# Fitting an Antibody to a Plant BAH Domain Protein

A protein surface built from helices and loops, with charged, polar and aromatic groups side by side, poses a problem of chemical balance. A binder gains by burying nonpolar surface, but it must compensate the polar groups that it takes away from water. The target here was such a surface on a BAH domain-containing protein from flowering plants (Mesangiospermae), and the binder was an antibody Fv.

Target sequence: MAKTRPGIPTKTKTGKRDLESYTIRGTNKIVRVGDCVLMRPSDTGKPPYVARIEKIESDARNNVKVRVRWYYRPEESLGGRRQFHGAKELFLSDHYDVQSAHTIEGKCIVHSFKNYTKLENVGAEDYYCRFEYKAASGGFTQTELLCTANVRCLITRMISWYNVRGARTGIILLVWA

Starting Fv: VH: QVQLQESGPGLVKPSETLSLTCTVSGFSVSDDDGHWVRQAPGKGLEWLGVISLSGLNNYNTPFTSRLTISVDTSKNQFSLKLSSVTAADTAVYYCAREHIFALRHWGQGTLVTVSS VL: EIVLTQSPDFQSVTPKEKVTITCRASQSDSFYLHWYQQKPDQSPKLLIKHADTLLSGIPSRFSGSGSGTDFTLTINSLEAEDAATYYCQQNFEGLWTFGQGTKLEIK

A model of the two together, with the target as the first chain:
């Protein structure tokens, strides 16, 4: 009596296959689901887009596509960049997309705010995130629970300011210091 | 290795414009904000302002009408102009790199004397 | 506007003793509170960031603490090389402020 073979990964009716990894074109660097990547913009004057890989798929023609969750740079948000935003700050958005894997230029690391502040040096591939961003409304929520009351108090104030602005179009919290 | 160096005239006449340049290496002015801080002889540190590549300059309140900070990304430099100087503007001027929310790296400082 | 008031302005101290310098902020924001050391004829040097985080390469005799409006820099066993002026500094919403400084001298 022979055992049935384990099934081969199931294709969709469209011929799509899930992949475990992708090798960045022209490099030996491998990206996997959960990795953060730099993606080439169509406008050569702009910095790379930053995304988290949610899924890697091959279509019936063996073209590799990635499902991504976008990170927004503060200047890409409805509220724009403010003076309390760091140079390496990103917002984790609710904006998902499907892109060709060929647009991936490299890997990066998006740290939690807690871990970022502990770095001795920040490299070109280092970023951090402390807010989730709702792309349609321009609203924010906190991405992590911070360990100290002082840091938590600051983050809570910033989130409240953004939520008032995003929810009420142009209203700024008057207790702003 | 991160380095910052101030350069410019050490003597400026009253009512004229003080002009300094900070040349940086080991980081890009595109990645970290540049600051100017001064220290009058025998006095404490006084923050002057910051330049961000996003275009958000911010200046200490007493200087908002006289101070301009600018950046040249092609030369990896940022610069200070302070107009209408008086003897009260005599100080050592430092440029500094903001890194992880603090002034991590400082130039050596340059003394600027305002005198006739 | 945040005003930082240090205490004392000046202190003459004996080697090996514990030294405490205070910084009082007009508003609470310890996340952006930092400590700098400046030796004579030298540039300032960052010692402690975010009230209590010691930078790599800074001797362990230095420590920072505090929250709310009151912050301290402590030197547990003073060395002769620690004779300097110490500044607290705070940044929030694009405005950066230094305390007036505390000068330590060796007896």
């Amino acid at each position: 009596m022979a055992k049935t073979r384990p099934g081969i990964p199931t294709k969709t009716k469209t011929g799509k296959r899930d992949l475990e990894s992708y090798t960045i074109r022209g490099t030996n660097k491998i990206v996997r689901v959960g990795d953060c990547v730099l993606m080439r913009p169509s406008d050569t004057g702009k910095p790379p887009y930053v995304a988290r890989i949610e899924k890697i798929e091959s279509d019936a023609r063996n073209n590799v596509k990635v499902r991504v969750r976008w990170y927004y740079r503060p200047e890409e948000s409805l509220g724009g960049r403010r003076q309390f935003h760091g140079a390496k700050e990103l917002f984790l958005s609710d904006h998902y997309d499907v892109q060709s894997a060929h647009t991936i230029e490299g890997k990066c690391i998006v740290h939690s705010f807690k871990n970022y502040t502990k770095l001795e040096n920040v490299g070109a591939e280092d970023y951090y995130c402390r807010f989730e961003y709702k792309a349609a409304s321009g609203g924010f929520t906190q991405t992590e629970l911070l360990c100290t009351a002082n840091v938590r108090c600051l983050i809570t104030r910033m989130i409240s300011w953004y939520n008032v602005r995003g929810a009420r179009t142009g209203i700024i919290l008057l207790v702003w210091a | 290795q991160v380095q910052l160096q101030e350069s410019g005239p050490g003597l400026v006449k009253p009512s004229e414009t003080l002009s300094l340049t900070c040349t940086v290496s080991g980081f890009s002015v595109s990645d970290d904000d540049g600051h100017w801080v001064r220290q009058a002889p025998g006095k404490g540190l006084e923050w002057l302002g910051v330049i961000s590549l996003s275009g958000l300059n911010n200046y200490n309140t007493p200087f908002t009408s006289r101070l301009t900070i600018s950046v040249d990304t092609s030369k990896n430099q940022f610069s200070l102009k302070l107009s209408s100087v008086t003897a009260a503007d005599t100080a050592v001027y430092y440029c500094a790199r903001e890194h992880i929310f603090a002034l991590r790296h400082w130039g050596q400082g340059t003394l600027v004397t305002v005198s006739s | 506007e945040i005003v930082l008031t240090q205490s004392p302005d000046f202190q003459s101290v004996t080697p090996k003793e514990k030294v405490t310098i205070t910084c009082r902020a007009s508003q609470s924001d310890s996340f952006y509170l930092h400590w700098y050391q400046q030796k004579p004829d030298q540039s300032p040097k960052l010692l402690i960031k975010h009230a209590d985080t010691l930078l790599s390469g800074i001797p362990s005799r230095f420590s920072g603490s505090g929250s709310g409006t009151d912050f301290t820099l402590t030197i547990n066993s003073l060395e002769a090389e620690d004779a300097a002026t110490y500044y607290c500094q705070q940044n929030f919403e694009g405005l950066w402020t230094f305390g007036q400084g505390t000068k330590l001298e060796i007896k």

All structures and outcomes below were predicted by a model and, though plausible, have not been checked by experiment. Antibody residues carry the prefix H: or L: for the heavy or light chain, while target residues have none. Numbering is sequential along each chain. Each variant was made from, and compared with, the baseline, meaning the best design up to that point.

## CDR-H3, CDR-L3 and CDR-H2

The first variant combined H:Asn57→Thr with L:Glu93→Thr and came out behind in the prediction. Neither it nor the starting Fv could be placed reliably on the target, so contacts could not explain the difference. The starting design remained the baseline.

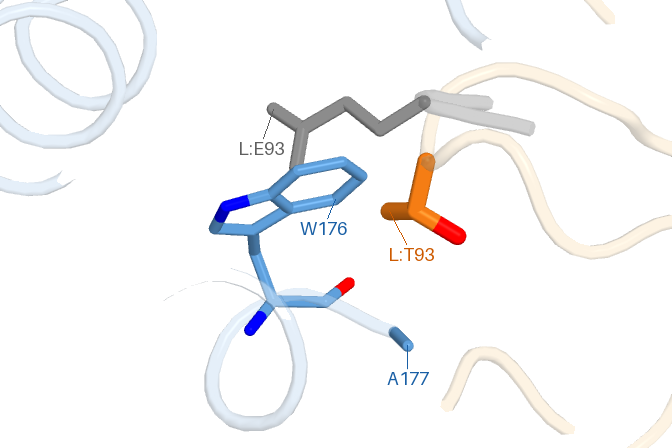
L:Glu93→Thr near Trp176 and Ala177, with the old binder laid onto the new pose, the old side chain in gray, the new one in orange and target residues in blue. Throughout, dashed lines are the polar contacts of just the one model drawn; the text goes by what most predictions agree on, which may be fewer bonds.

H:His99→Thr, in CDR-H3, finished about level with the baseline. The short threonine side chain found no consistent partner on the target, and the mutation was not kept.

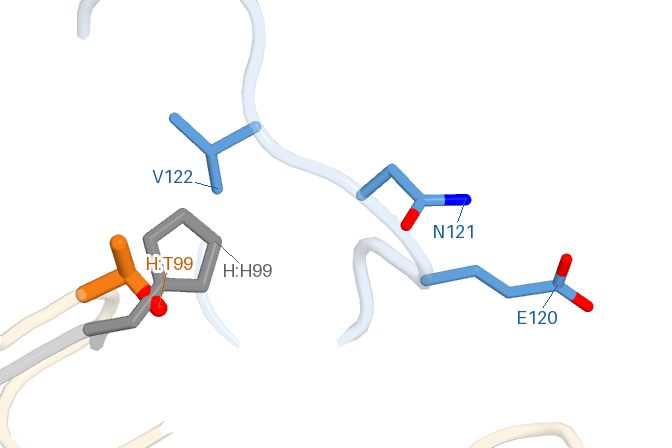
H:His99→Thr beside Glu120, Asn121 and Val122.

Together, H:Phe101→Val, L:Phe92→Tyr and L:Glu93→Trp put the next variant behind. Its position on the target was again uncertain, so no single mutation could be blamed, and all were dropped.

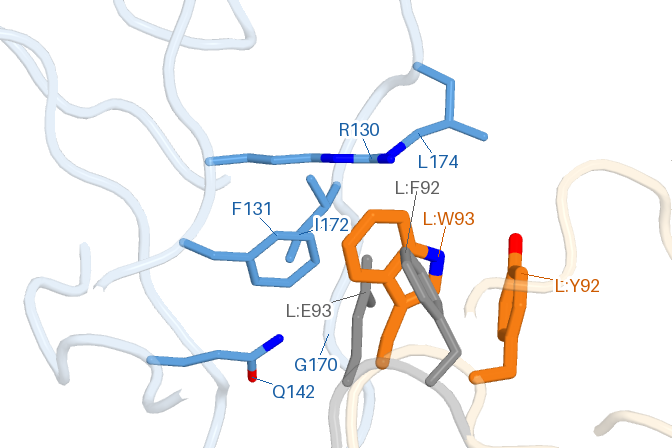
L:Glu93→Trp and L:Phe92→Tyr near Arg130, Phe131, Ile172 and Leu174, with the old binder laid onto the new pose.

With H:His99→Tyr, the design came out ahead. Whereas the histidine design had no dependable placement, the tyrosine lay against Asn121 and Val122 and formed a hydrogen bond to the Val122 backbone. Tyrosine combines a broad ring with a hydroxyl at its tip, and this pairing of surface and reach probably suited the target loop better than histidine or threonine did. The variant became the baseline.

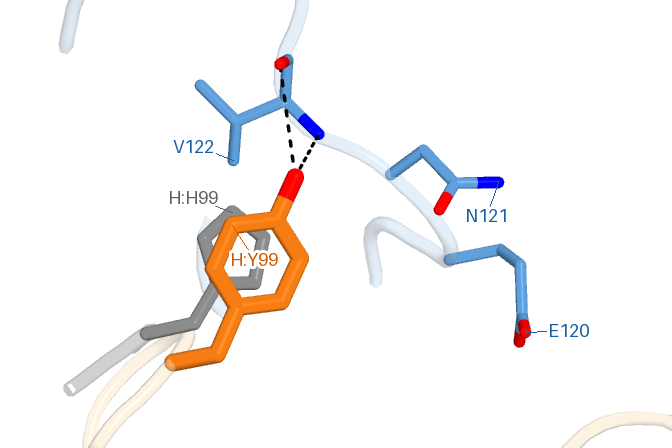
H:His99→Tyr beside Glu120, Asn121 and Val122.

## The heavy chain around Arg81 and Gln83

H:Asn57→Thr, now tried alone, moved the design ahead and was carried forward. Both the old and new side chains only grazed Gln83, but the neighbouring H:Asn58 now settled against that glutamine. The benefit may therefore have been indirect, with the β-branched threonine adjusting the local shape of CDR-H2. The same mutation had been part of a losing pair on the starting design, a reminder that a combined result need not apply to each component.

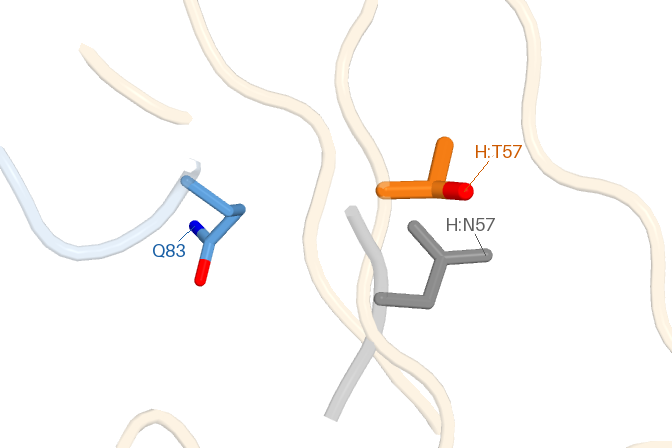
H:Asn57→Thr next to Gln83.

H:Leu53→Phe left the prediction essentially unchanged. Leucine had rested on Ala87, and the larger ring reached Arg81 and Gly86 as well. The wider contact brought no evident advantage, so the baseline kept leucine.

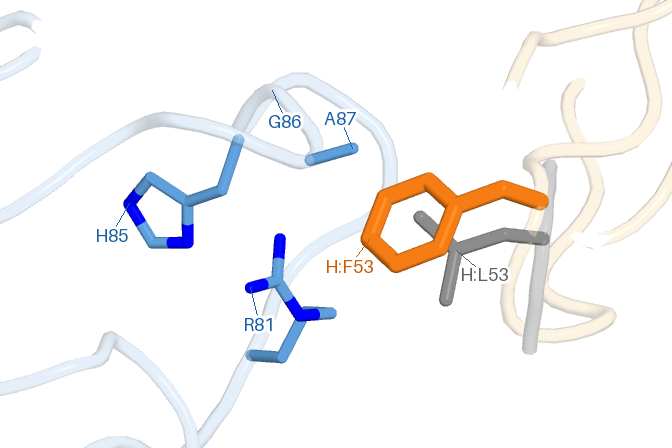
H:Leu53→Phe with Arg81, His85, Gly86 and Ala87.

A variant carrying H:Asp33→Glu and H:Asn58→Glu fell behind and was discarded. At H:33, the longer side chain added a glancing contact with His85 to an equally light one with Gln83. At H:58, glutamate lay against Gln83 as asparagine had. Placing a new charge in the interface may have carried a desolvation cost, but the contacts offered no clear explanation.

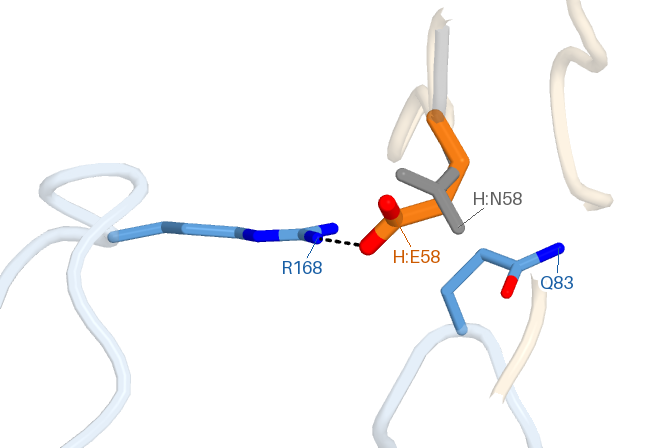
H:Asn58→Glu with Gln83 and Arg168, the old binder superimposed on the new pose.

Pairing H:Ser54→Arg with H:Tyr99→Lys left the design far behind. The serine had only brushed Arg81, whereas the arginine formed a salt bridge with Glu75. Lysine, however, kept none of the tyrosine's contacts with Asn121 and Val122. The antibody also shifted, and H:Phe101 lost contact with Tyr116 and Thr117. The new salt bridge apparently could not offset the disruption of CDR-H3, although either mutation might have caused the shift. Neither was retained.

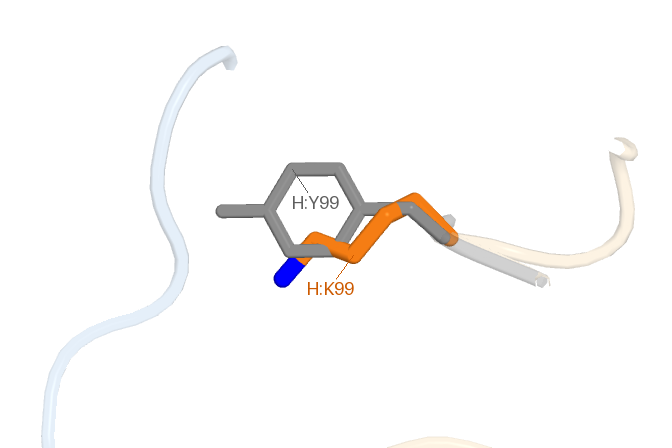
H:Tyr99→Lys, with the old binder laid onto the new pose and no target residue near enough to be drawn.

## The Thr117 helix and the loops around it

L:His50→Asn, in CDR-L2, came out behind. Histidine had pressed against Thr117, in a target helix, whereas asparagine made a hydrogen bond to it and the antibody changed position. The ring's packing may have been worth more than the new bond, since polar groups must give up bonds to water in order to pair with each other. Histidine stayed.

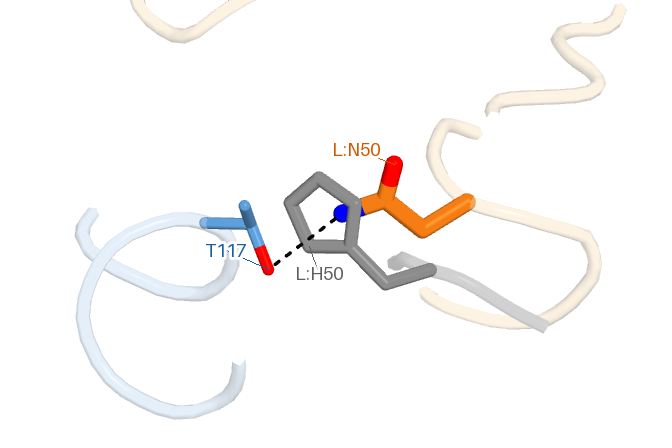
L:His50→Asn beside Thr117.

The combination of H:Ser54→Ala and L:Ser30→Asp came out ahead and became the baseline. Alanine gave up the serine's faint contact with Arg81, and neither serine nor aspartate at L:30 engaged the target consistently. The gains appeared elsewhere: L:Asp29 formed a hydrogen bond to Asn150, and the backbone of L:Glu93 formed one to Arg157. This suggested a better seating of the light chain, which could not be credited to either mutation alone.

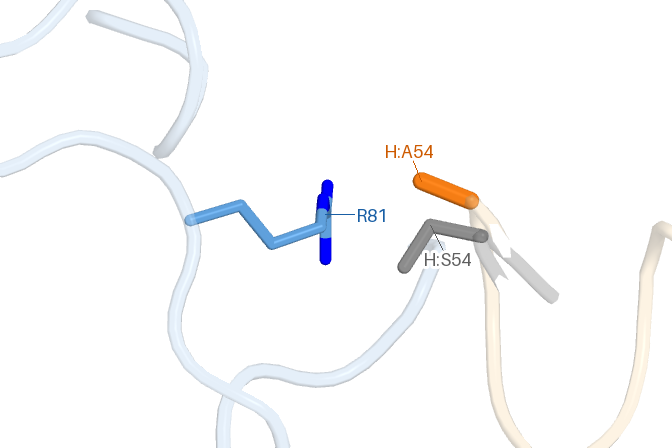
H:Ser54→Ala near Arg81.

H:Thr57→Ala, H:Asn58→Asp and H:Phe101→Leu together put the variant far behind. Alanine lost the threonine's light touch on Gln83, while aspartate stayed against that residue and added a hydrogen bond. H:Phe101 had nestled among Phe113, Tyr116, Thr117 and Tyr128, but leucine reached only Phe113.

Elsewhere, H:Leu53 gained contact with Ala87 and H:Ile100 with Asn121, while H:Leu56 left Arg81 and Gln83 and L:Lys49 lost its bond to the Thr117 backbone. Poorer filling of the aromatic patch was a plausible contributor, though it was not tested separately. The baseline was unchanged.

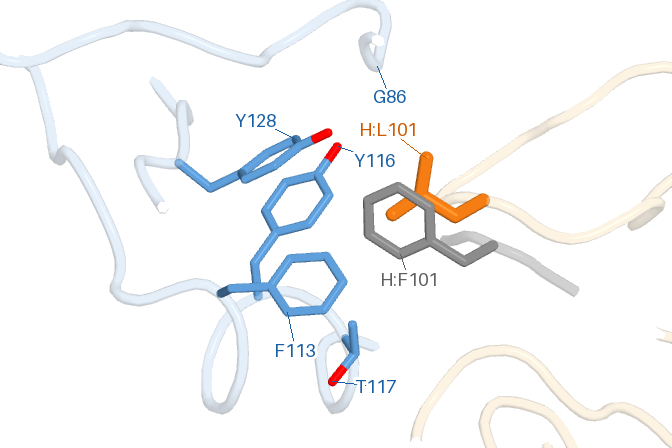
H:Phe101→Leu with Gly86, Phe113, Tyr116, Thr117 and Tyr128.

A variant with H:Leu53→Phe, L:Asp29→Glu and L:Tyr32→Met finished ahead, and all three mutations were carried forward. In this baseline the leucine had lain on Arg81, and phenylalanine extended the contact to Gly86 and Ala87. L:Glu29 gave up the aspartate's packing and hydrogen bond with Asn150. L:Met32 remained against Phe113, without the tyrosine's bond to Arg130.

The surrounding contacts changed too. H:Val50 met Gln83, L:Phe31 met Thr117, and L:Asp30 bonded to the Asn150 backbone. Meanwhile H:Phe101 left Thr117, and the L:Glu93 backbone lost a bond to Asn150. Because H:Leu53→Phe alone had made little difference earlier, the gain may have depended on the light-chain mutations or on the altered background.

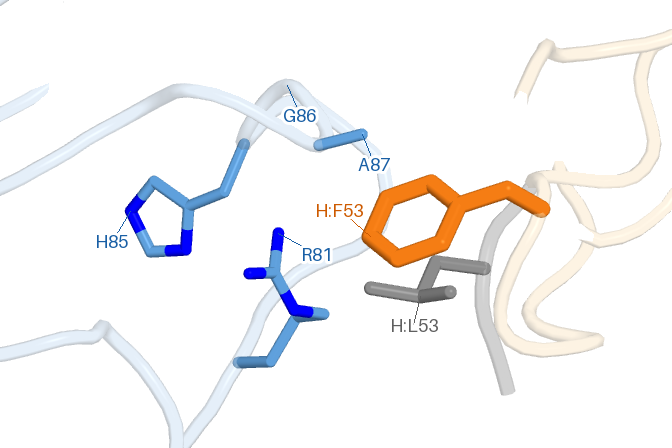
H:Leu53→Phe alongside Arg81, His85, Gly86 and Ala87.

## The Val122 and Gln83 loops

Introducing H:Ser52→His, H:Tyr99→Lys and L:His50→Asn sent the design far behind. H:His52 turned a marginal contact with Gln83 into packing and a hydrogen bond to its backbone. Lysine again failed to engage Asn121 and Val122, and L:Asn50 only skimmed Thr117 and Lys118 where histidine had rested on Thr117. Contacts of H:Val50 with Gln83, H:Phe53 with Gly86 and H:Leu56 with Arg82 also disappeared. These scattered losses seemed to outweigh the local gain, and the variant was set aside.

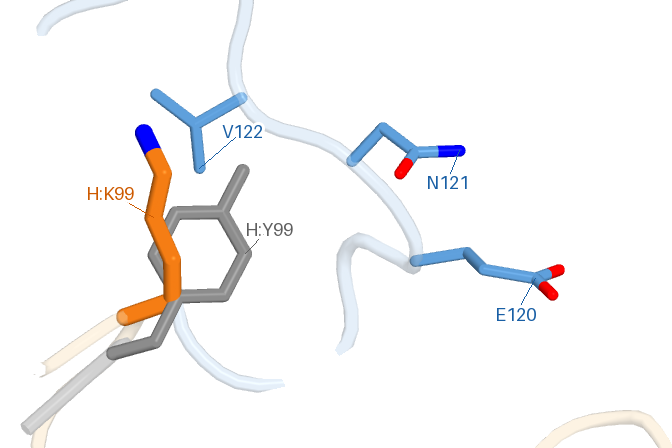
H:Tyr99→Lys with Glu120, Asn121 and Val122.

H:Tyr99→Trp came out behind in the prediction. Tryptophan lay against Glu120 instead of Asn121 and Val122, and the hydrogen bond to the Val122 backbone was gone. An aromatic ring alone was apparently insufficient, probably because the bulkier indole could not place its donor where tyrosine placed its hydroxyl. Tyrosine was retained.

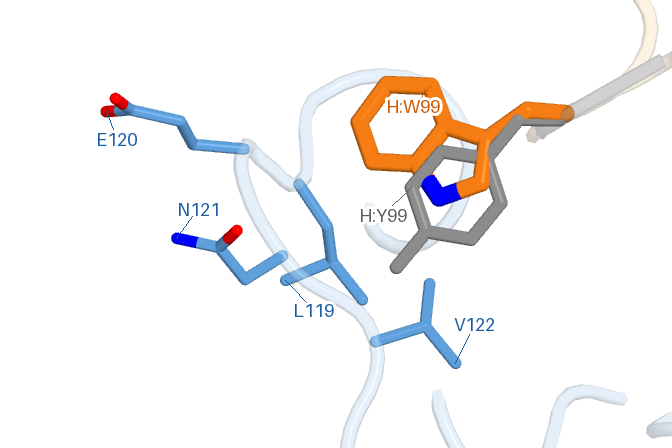
H:Tyr99→Trp with Leu119, Glu120, Asn121 and Val122.

In CDR-L3, L:Gly94→Arg finished behind the baseline and was not adopted. Glycine had sat at the fringe of Gln83, Phe84 and Arg157, and arginine made fuller contact with the first two. H:Phe101 regained Thr117 and L:Asp30 came to rest on Thr148, but H:Val50 lost Gln83 and the L:Phe92 backbone lost its bond to Asn150. The long side chain may have crowded the space around Gln83, or the loop may have needed glycine's flexibility.

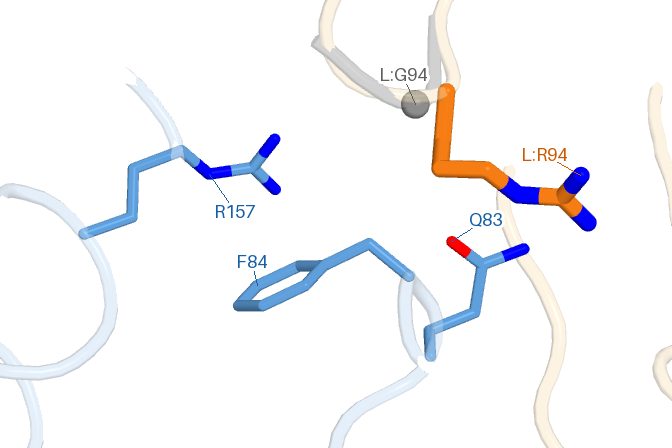
L:Gly94→Arg with Gln83, Phe84 and Arg157.

## The interface as a whole

The best design carried H:Leu53→Phe, H:Ser54→Ala, H:Asn57→Thr, H:His99→Tyr, L:Asp29→Glu, L:Ser30→Asp and L:Tyr32→Met. It came out far ahead of the starting Fv, with a confidently predicted interface.

Final Fv: VH: QVQLQESGPGLVKPSETLSLTCTVSGFSVSDDDGHWVRQAPGKGLEWLGVISFAGLTNYNTPFTSRLTISVDTSKNQFSLKLSSVTAADTAVYYCAREYIFALRHWGQGTLVTVSS VL: EIVLTQSPDFQSVTPKEKVTITCRASQSEDFMLHWYQQKPDQSPKLLIKHADTLLSGIPSRFSGSGSGTDFTLTINSLEAEDAATYYCQQNFEGLWTFGQGTKLEIK

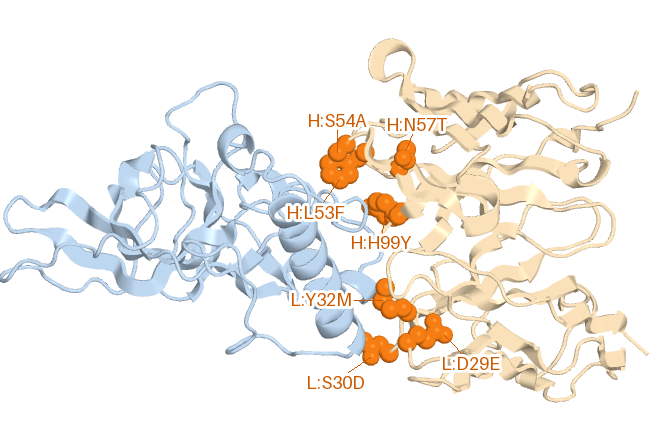
The whole final complex, with the target in pale blue, the binder in pale orange and side chains that differ from the start as orange spheres.

In CDR-H3, the predictions favored tyrosine at H:99, lying on Asn121 and Val122 and bonding to the Val122 backbone. Beside it they favored substantial nonpolar side chains, with H:Ile100 against Tyr116, Thr117, Leu119 and Val122, and H:Phe101 among Phe113, Tyr116 and Tyr128. In CDR-H2, the hydrophobic H:Val50, H:Phe53 and H:Leu56 and the neutral H:Asn58 covered the loop from Arg81 to Ala87, with threonine preferred to asparagine at H:57.

In the favored light chain, L:Phe31, L:Met32 and L:His50 supplied packing surface for the helix bearing Phe113 and Thr117, while the framework residue L:Lys49 bonded to the backbone of Thr117 and Leu119. L:Asp30 accepted hydrogen bonds from Thr148 and the backbone of Ala149 and Asn150. L:Phe92 and L:Glu93 lay against Cys153 and bonded through their own backbones to Asn150 and Arg157, respectively.

The predictions disfavored tryptophan at H:99, asparagine at L:50 and arginine at L:94, each tested alone. The largest setbacks came from combinations containing lysine at H:99 or leucine at H:101. Overall, the model favored preserving the fit of these aromatic side chains over adding a hydrogen bond or salt bridge at their expense.